Editing a minibinder against an Asgard VapC toxin

The starting design is a helical minibinder of 70 residues with no dependable predicted placement on its target, a VapC family toxin of a type II toxin-antitoxin system from the Asgard group. Every structure and binding outcome here is computed, not measured.

Target sequence: MKLLLDTCVFNEKTLLSHLKELDSTKIQLYINSIIFLELGYIYFVRQKWNIFTTMLKELRIKNEDITKSIAERAVRASIAFKDSEEGASYYFRDCLIGATAELQKMILITRNVEDFTWLPKDSCLTPDQILKNLK

Starting binder: EIDEWFDVYDDADDVEKAMRAIFKVIHKVLQANDGDPDSIEKIIRLVEEKMKKYGELDEKTVKAILKKAS

Folding the sequences together gives this model.
Amino acid sequence: MKLLLDTCVFNEKTLLSHLKELDSTKIQLYINSIIFLELGYIYFVRQKWNIFTTMLKELRIKNEDITKSIAERAVRASIAFKDSEEGASYYFRDCLIGATAELQKMILITRNVEDFTWLPKDSCLTPDQILKNLK
Amino acid sequence: EIDEWFDVYDDADDVEKAMRAIFKVIHKVLQANDGDPDSIEKIIRLVEEKMKKYGELDEKTVKAILKKAS
């Protein structure tokens, strides 16, 4: 089972504690380049870069690249937001993350599930929802 | 032992706003290049390579990458 961890998940201490102790042969943990950029920036500006790299290593995080196919899918997904109050540009990071999860057949873990309703059913879960499945 | 992972989130809202602004710029660059997904991929890969090689990402580096993409 492949999990794509949105940036907000890295502030979920209970979930990360469970994920750290998981059997890596059954569950694989991913971020993409967008999530890496966001997390990296957070830890960098706080002068905690070594903590960031250690955290990713201890969690056995794999980095999924943004391919041309993922970027193209994200552009098409962004059309759903063209008439939103914030506009398509506001949601483009969500589209890149959601497209990664969809094309790489990952379950996206995020608190913001309402921004990912365009994904297949059961492919986007909250931290609380995935914690129930791990038990 | 993992408690130190969470010390960075005291001002997370300001960081989220900055990241949203960066993605607005990326999306505008995409629109200016006729929706070429290769431009987005290249920007993200350059940022990722910079972070891996030097263990850092700073505001000057992000601005330089976005300027080259435009």
């Amino acid at each position: 089972m492949k999990l794509l961890l949105d940036t907000c998940v890295f502030n979920e201490k209970t979930l990360l504690s469970h994920l750290k102790e998981l059997d890596s042969t059954k569950i694989q943990l991913y971020i993409n380049s967008i999530i890496f950029l966001e997390l990296g920036y957070i830890y960098f500006v706080r002068q905690k870069w070594n903590i960031f790299t250690t955290m990713l290593k201890e969690l056995r995080i794999k980095n999924e690249d943004i391919t041309k196919s993922i970027a193209e899918r994200a552009v098409r997904a962004s059309i759903a937001f063209k008439d939103s109050e914030e506009g398509a540009s506001y949601y483009f990071r969500d589209c890149l993350i959601g497209a990664t999860a969809e094309l790489q057949k990952m379950i996206l873990i995020t608190r913001n599930v309402e921004d990912f309703t365009w994904l297949p059913k059961d492919s986007c879960l909250t931290p609380d929802q995935i914690l129930k499945n791990l038990k | 032992e993992i408690d130190e992972w969470f010390d960075v989130y005291d001002d997370a809202d300001d960081v989220e706003k900055a990241m949203r602004a960066i993605f607005k710029v990326i999306h505008k660059v995409l629109q200016a290049n006729d929706g070429d997904p290769d431009s987005i991929e290249k920007i993200i890969r350059l940022v990722e390579e910079k972070m891996k090689k030097y263990g850092e990402l700073d505001e000057k580096t992000v601005k330089a990458i976005l300027k080259k993409a435009s």

Each mutant is built from and compared with the current lead, initially the starting design. All edits are in the binder.

1. Is p.Glu48Ser, in helix 3, expected to be affinity-enhancing or affinity-reducing? Result: Expected to be neither, so the current lead stays. A small, neutral side chain replaces an acid, but neither design settles into a reliable pose, leaving no contacts to compare.

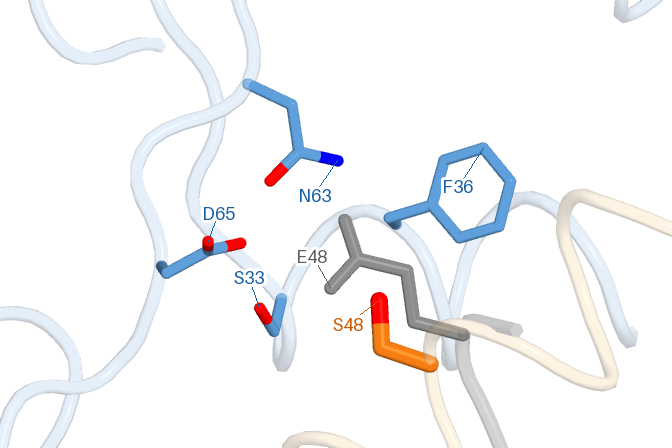
The p.Glu48Ser edit near target Ser33, Phe36, Asn63 and Asp65, with the old side chain gray, the new one orange and target residues blue. Each close-up shows one of several predicted models, with close polar atoms joined by dashes; some don't hold up in repeat predictions, and the text doesn't count them.

2. True or false: p.Val8Glu and p.Tyr9Asn in helix 1, with p.Phe23Asp and p.His27Ile in helix 2, change predicted binding very little. Result: False; predicted binding deteriorates, and the edits are dropped. Three hydrophobic or aromatic side chains turn polar, which may remove useful surface, but both poses are too uncertain to tell.

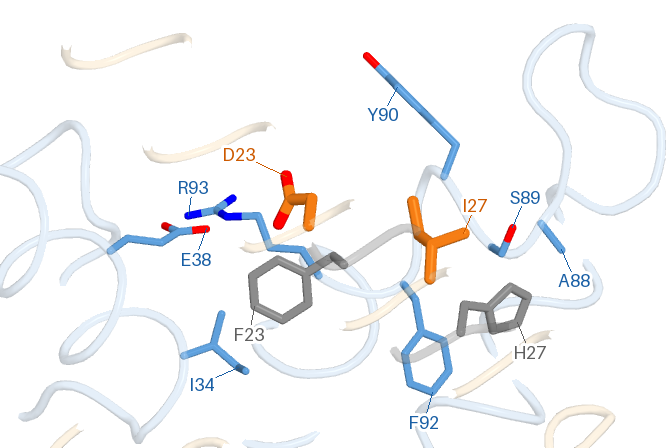
The p.Phe23Asp and p.His27Ile edits near target Ser89, Tyr90, Phe92 and Arg93.

3. Do p.Leu30Tyr in helix 2 and p.Glu41Val in helix 3 strengthen or weaken the modelled complex? Result: They strengthen it, and the mutant becomes the current lead. A credible pose emerges, with Tyr30 against target Val75 and Val41 against target Thr67. A larger ring and the removal of a charge may both favor packing, though their effects cannot be separated.

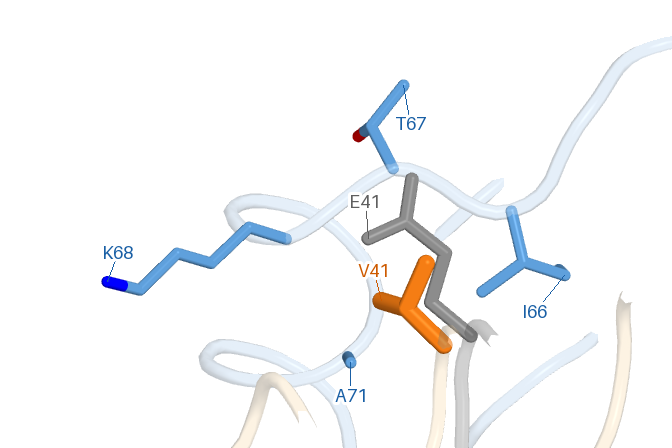
The p.Glu41Val edit near target Ile66, Thr67, Lys68 and Ala71.

4. Do p.Ile26Leu (helix 2), p.Ile44Arg and p.Glu48His (helix 3) and p.Glu59Thr (helix 4) strengthen binding? Result: No, predicted binding gets weaker, and the set is discarded. The pose becomes uncertain again. In the current lead, Ile44 rests on target Ile34 and Ile66, Glu48 hydrogen-bonds to target Ser33 and Asn63, Ile26 grazes target Phe92, and Glu59 has no lasting partner. Putting arginine on a hydrophobic patch and losing those hydrogen bonds are both plausible costs.

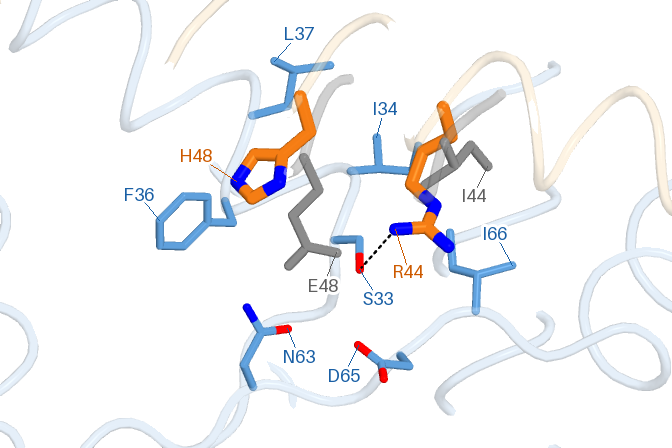
The p.Glu48His and p.Ile44Arg edits near target Ser33, Ile34, Asn63 and Ile66.

5. Is p.Phe6Ala, in helix 1, expected to be affinity-enhancing or affinity-reducing? Result: Expected to be neither, and it is not kept. Phe6 lies against target Asn11, Lys13 and Leu16; alanine retains all but Leu16. Binder Glu1 gains a salt bridge to target Lys20 while binder Asp7 loses one to target Lys48, so the changes may cancel.

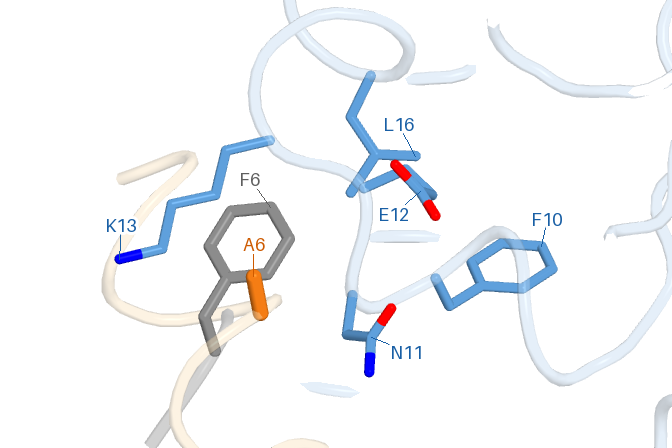
The p.Phe6Ala edit near target Asn11, Lys13 and Leu16.

6. True or false: p.Glu4Val with p.Phe6Val, both in helix 1, changes predicted binding very little. Result: True, and the current lead stands. Val4 touches target Ile51 just as glutamate does. Val6 keeps target Asn11 and Lys13 but gives up Leu16, which binder Ile2 picks up, perhaps in compensation.

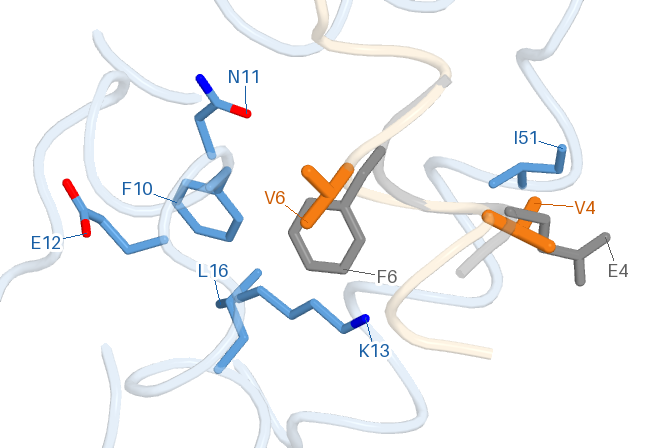
The p.Phe6Val and p.Glu4Val edits near target Asn11, Lys13, Leu16 and Ile51.

7. Does p.Phe6Ser, in helix 1, strengthen or weaken the modelled complex? Result: It does neither and is set aside. Serine keeps the contact with target Lys13, loses the packing on Asn11 and Leu16, and hydrogen-bonds to the backbone of target Phe10. With alanine, valine and serine all tolerated, the ring seems dispensable.

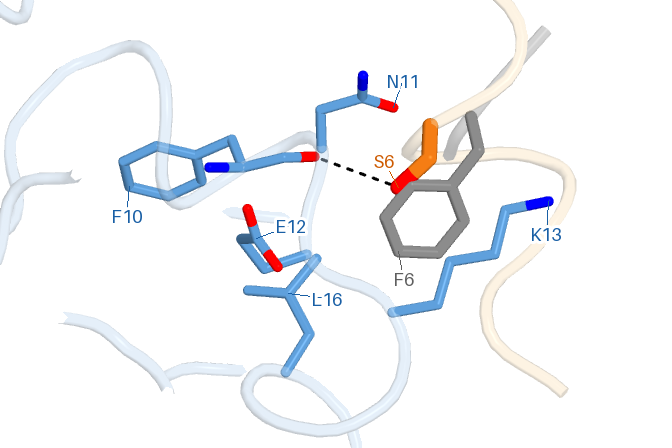
The p.Phe6Ser edit near target Phe10, Asn11 and Lys13.

8. Does p.Met19Arg, in helix 2, strengthen binding? Result: Yes, it strengthens predicted binding and joins the current lead. Met19 touches target Glu38 and Tyr41, whereas Arg19 lies along target Glu38 and Arg93. A positive charge beside Glu38 plausibly outweighs repulsion from Arg93. Binder Asp14 also gains a salt bridge to target Arg46.

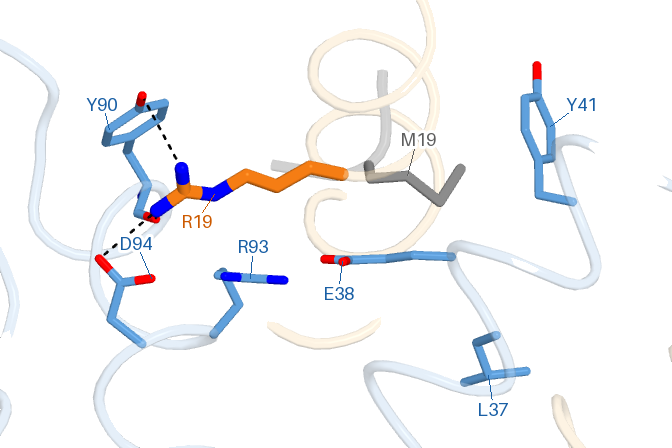
The p.Met19Arg edit near target Glu38, Tyr41 and Arg93.

9. Are p.Val8Pro in helix 1, and p.Gly55Gln and p.Glu56Gly in the loop after helix 3, expected to be affinity-enhancing or affinity-reducing? Result: Expected to be strongly enhancing, and all three carry forward. Gln55 leans on target Trp49, which Gly55 only brushes, while position 56 remains marginal. Pro8 keeps valine's backbone hydrogen bond to target Arg46 but loses its packing on target Tyr43, Arg46 and Lys48. These contacts hardly explain so large a gain; rigid proline and flexible glycine may suit the local backbone.

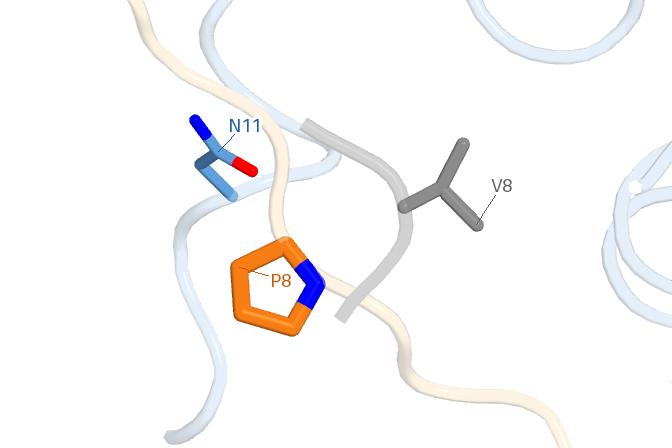
The p.Val8Pro edit near target Asn11, with the old binder laid onto the new pose.

10. True or false: p.Tyr9Arg (helix 1), p.Phe23Glu (helix 2) and p.Val41Ala (helix 3) change predicted binding very little. Result: False; predicted binding deteriorates, and none is retained. Tyr9 nestles among target residues including Phe10, Leu39, Ile42 and Tyr43, and Phe23 lies on target Tyr90 and Arg93. Neither charged replacement finds a stable partner, suggesting that these sites prefer hydrophobic groups. Ala41 packs against target Ile66, which valine only skims.

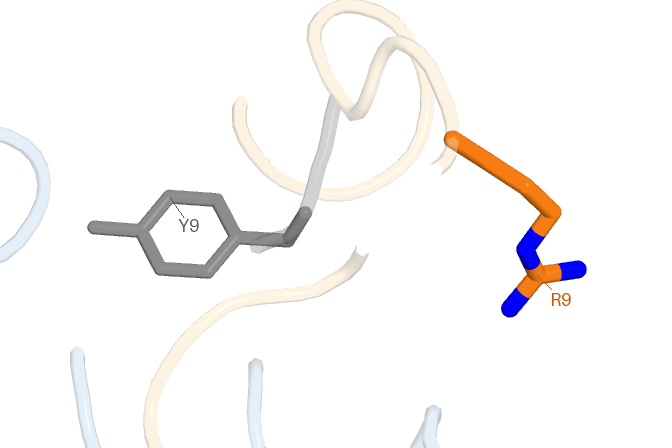
The p.Tyr9Arg edit, with the old binder laid onto the new pose and no target residue close enough to draw.

11. Do p.Tyr9Val (helix 1), p.His27Ala and p.Val29Ala (helix 2) and p.Met51Ala (helix 3) strengthen or weaken the modelled complex? Result: They strengthen it, and all four enter the current lead. Val9 still meets target Phe10, Asn11 and Tyr43, though tyrosine's hydrogen bonds are gone. Ala27 loses histidine's hydrogen bond to target Ser89, and position 29 stays out of contact. Ala51 only skims target Phe36, Leu37 and Trp49, where methionine packs. Lost contacts do not explain a gain, but smaller side chains may let the helices seat better, and alanine favors helix formation.

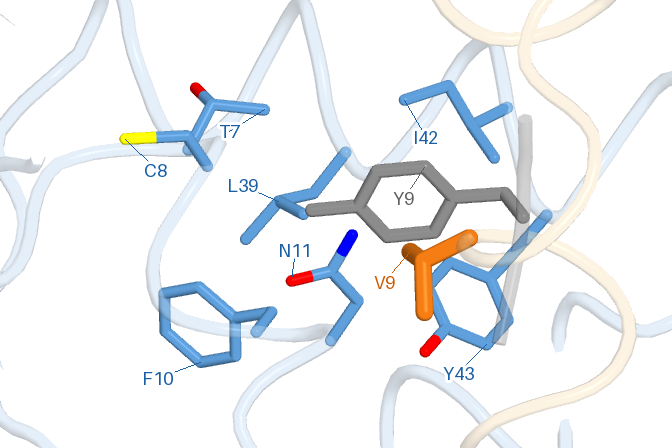
The p.Tyr9Val edit near target Phe10, Asn11 and Tyr43.

12. Do p.Val47Ile and p.Glu48Asp, in helix 3, strengthen binding? Result: No, predicted binding gets much weaker, and both are rejected. Ile47 meets target Leu37 as valine does. Asp48 loses glutamate's hydrogen bonds to target Ser33 and Asn63 and its packing on Phe36, yet stays near the like charge of target Asp65. The shorter reach is the likelier cause, although neither edit is tested alone.

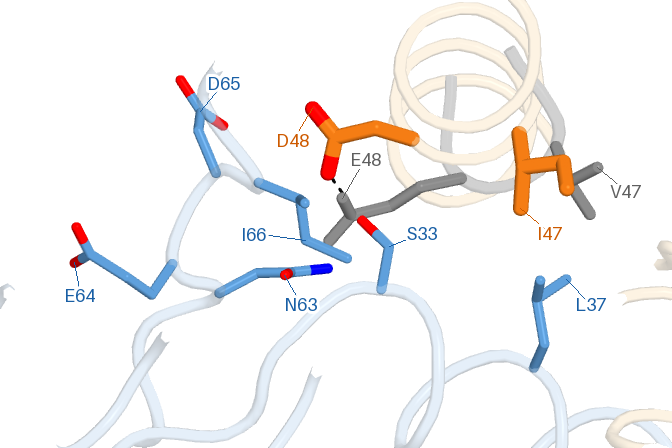
The p.Glu48Asp and p.Val47Ile edits near target Ser33, Leu37, Asn63 and Asp65, with the old binder laid onto the new pose.

13. Is p.Ile26Thr, in helix 2, expected to be affinity-enhancing or affinity-reducing? Result: Expected to be sharply reducing, so Ile26 stays. Isoleucine now fits against target Ile34, Phe92 and Arg93, while threonine reaches only Arg93. Both branch at the beta carbon, so the loss probably reflects threonine's smaller size and polar hydroxyl at a hydrophobic site.

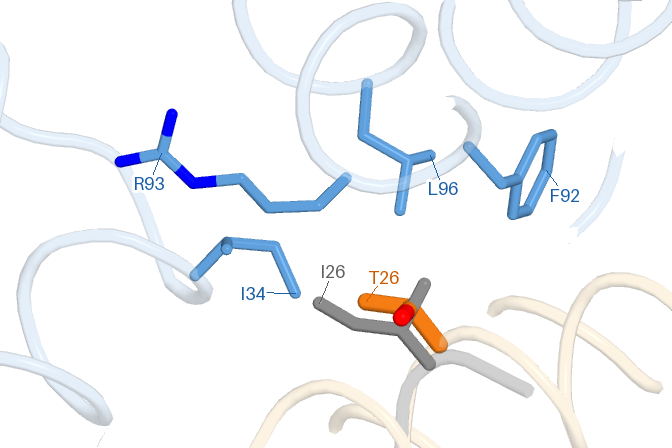
The p.Ile26Thr edit near target Ile34, Phe92 and Arg93.

14. True or false: p.Phe23Leu (helix 2) with p.Glu59Ile (helix 4) changes predicted binding very little. Result: False; predicted binding deteriorates greatly, and the pair is dropped. Leu23 keeps target Tyr90 but loses Ser89, and Ile59 cannot make glutamate's hydrogen bond to target Tyr41. Binder Ile26 also slips off target Ile34 and Arg93. Either edit could be responsible.

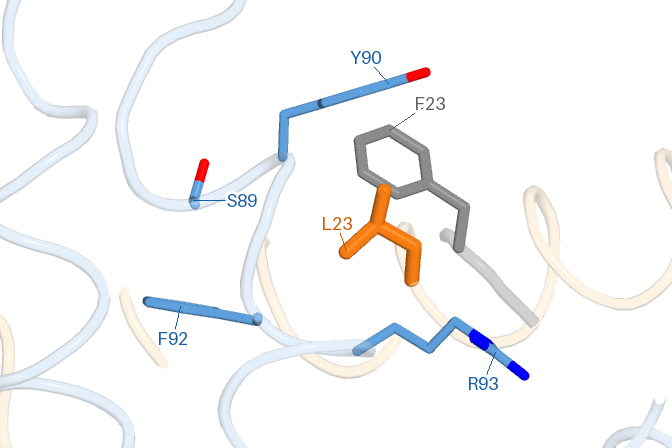
The p.Phe23Leu edit near target Ser89 and Tyr90.

15. Does p.Leu57Ile, in the loop before helix 4, strengthen or weaken the modelled complex? Result: It weakens it greatly, so Leu57 remains. Leucine sits against target Leu37 and Tyr41; isoleucine leaves both and merely brushes target Phe44. The two are isomers, so shape appears to matter here as well as hydrophobicity.

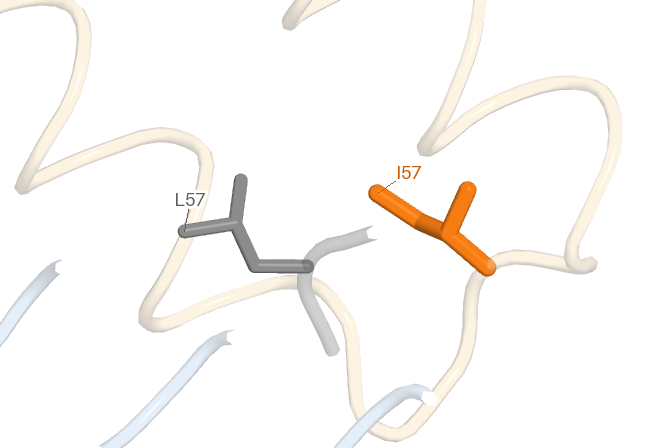
The p.Leu57Ile edit, with the old binder laid onto the new pose and no target residue close enough to draw.

16. Does p.Ala18Val, in helix 2, strengthen binding? Result: No, predicted binding gets far weaker, and alanine is kept. Ala18 tucks against target Tyr41 and Ile42, whereas the mutant has no reliable pose. There is probably no room for valine's extra methyl groups where these helices meet.

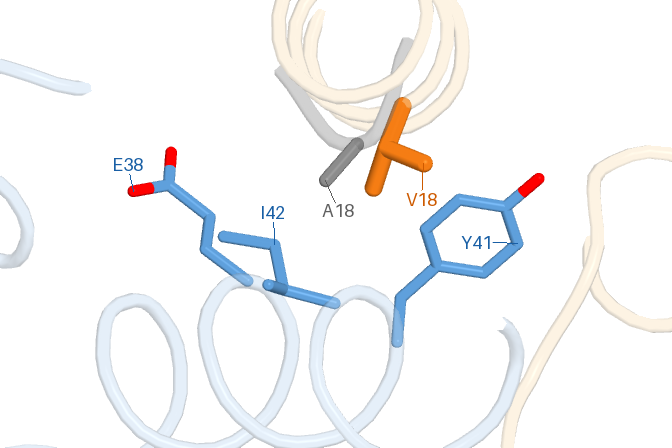
The p.Ala18Val edit near target Glu38, Tyr41 and Ile42.

17. Are p.Pro8Gly (helix 1), p.Ile22Val and p.Phe23Asp (helix 2) expected to be affinity-enhancing or affinity-reducing? Result: Expected to be strongly reducing, leaving the current lead unchanged. The binder shifts position. Pro8, by now packed on target Ile42, Tyr43, Arg46 and Lys48, gives way to a glycine with only a backbone hydrogen bond to Arg46. Val22 keeps target Leu37 and Glu38. Asp23 leaves target Ser89 and Tyr90 and forms a salt bridge with Arg93, but sits near the like charge of Glu38. The bridge apparently cannot offset the lost packing.

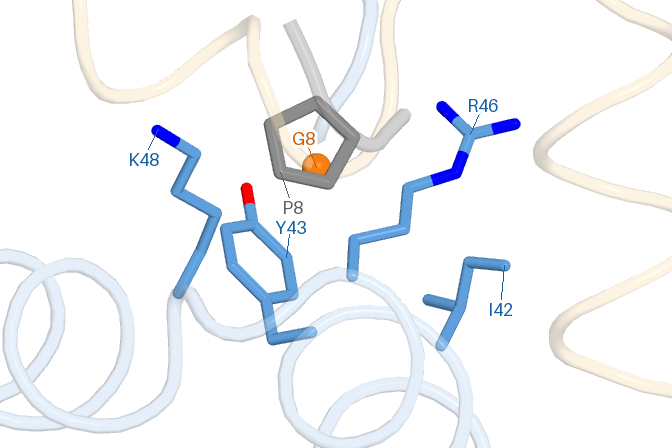
The p.Pro8Gly edit near target Ile42, Tyr43, Arg46 and Lys48.

18. True or false: p.Phe6Ala, in helix 1 of the current lead, changes predicted binding very little. Result: False; predicted binding improves, and the edit is kept. Alanine retains target Asn11 and Lys13 and releases Phe10 and Leu16. Binder Ile2 moves onto target Lys13 and Leu16, and binder Glu1 forms a salt bridge with target Lys20. Similar changes bring no gain in mutant 5, so the benefit seems to depend on the edits adopted since.

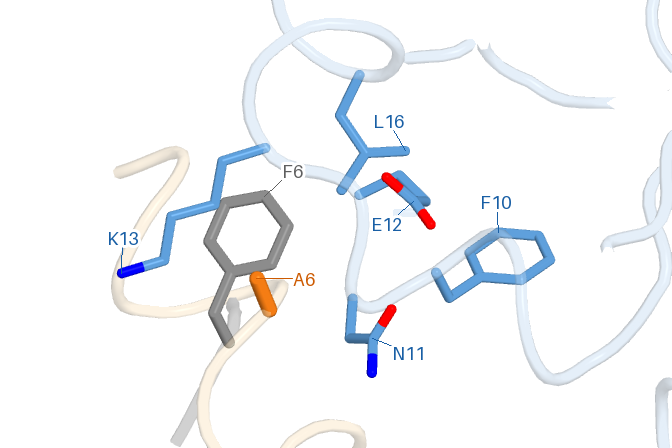
The p.Phe6Ala edit near target Phe10, Asn11, Lys13 and Leu16.

Mutant 18 is the best design overall, with a confidently modelled interface and far better predicted binding than the start. It combines the edits of mutants 3, 8, 9, 11 and 18.

Final binder: EIDEWADPVDDADDVEKARRAIFKVIAKAYQANDGDPDSIVKIIRLVEEKAKKYQGLDEKTVKAILKKAS

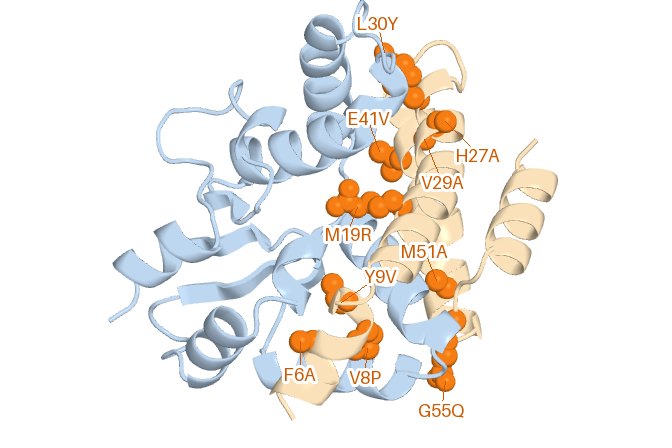
The final complex, with the target pale blue, the binder pale orange and side chains that differ from the start as orange spheres.

The predictions favor closely fitted hydrophobic side chains along the target's helices. The clearest cases, each tested alone, are a small Ala18 against target Tyr41 and Ile42, Ile26 against target Ile34 and Phe92, and Leu57 against target Leu37 and Tyr41. Grouped edits also support aromatic Phe23 at target Tyr90, Tyr30 near target Phe92, Val41 and Ile44 at target Ile66, and Pro8 and Val9 at target Tyr43.

Among polar positions, the models favor Arg19, which ends up in a salt bridge with target Glu38, and a glutamate at 48 long enough to reach target Ser33 and Asn63. Binder acids also pair with target Lys13, Lys20, Arg46 and Lys68. Position 6 does well with alanine, and alanine is accommodated at 27, 29 and 51.

The predictions argue against added bulk at binder position 18, a smaller polar residue at 26 and beta branching at 57. Less certainly, they disfavor shortening Glu48 or placing charges at 9, 23 and 44.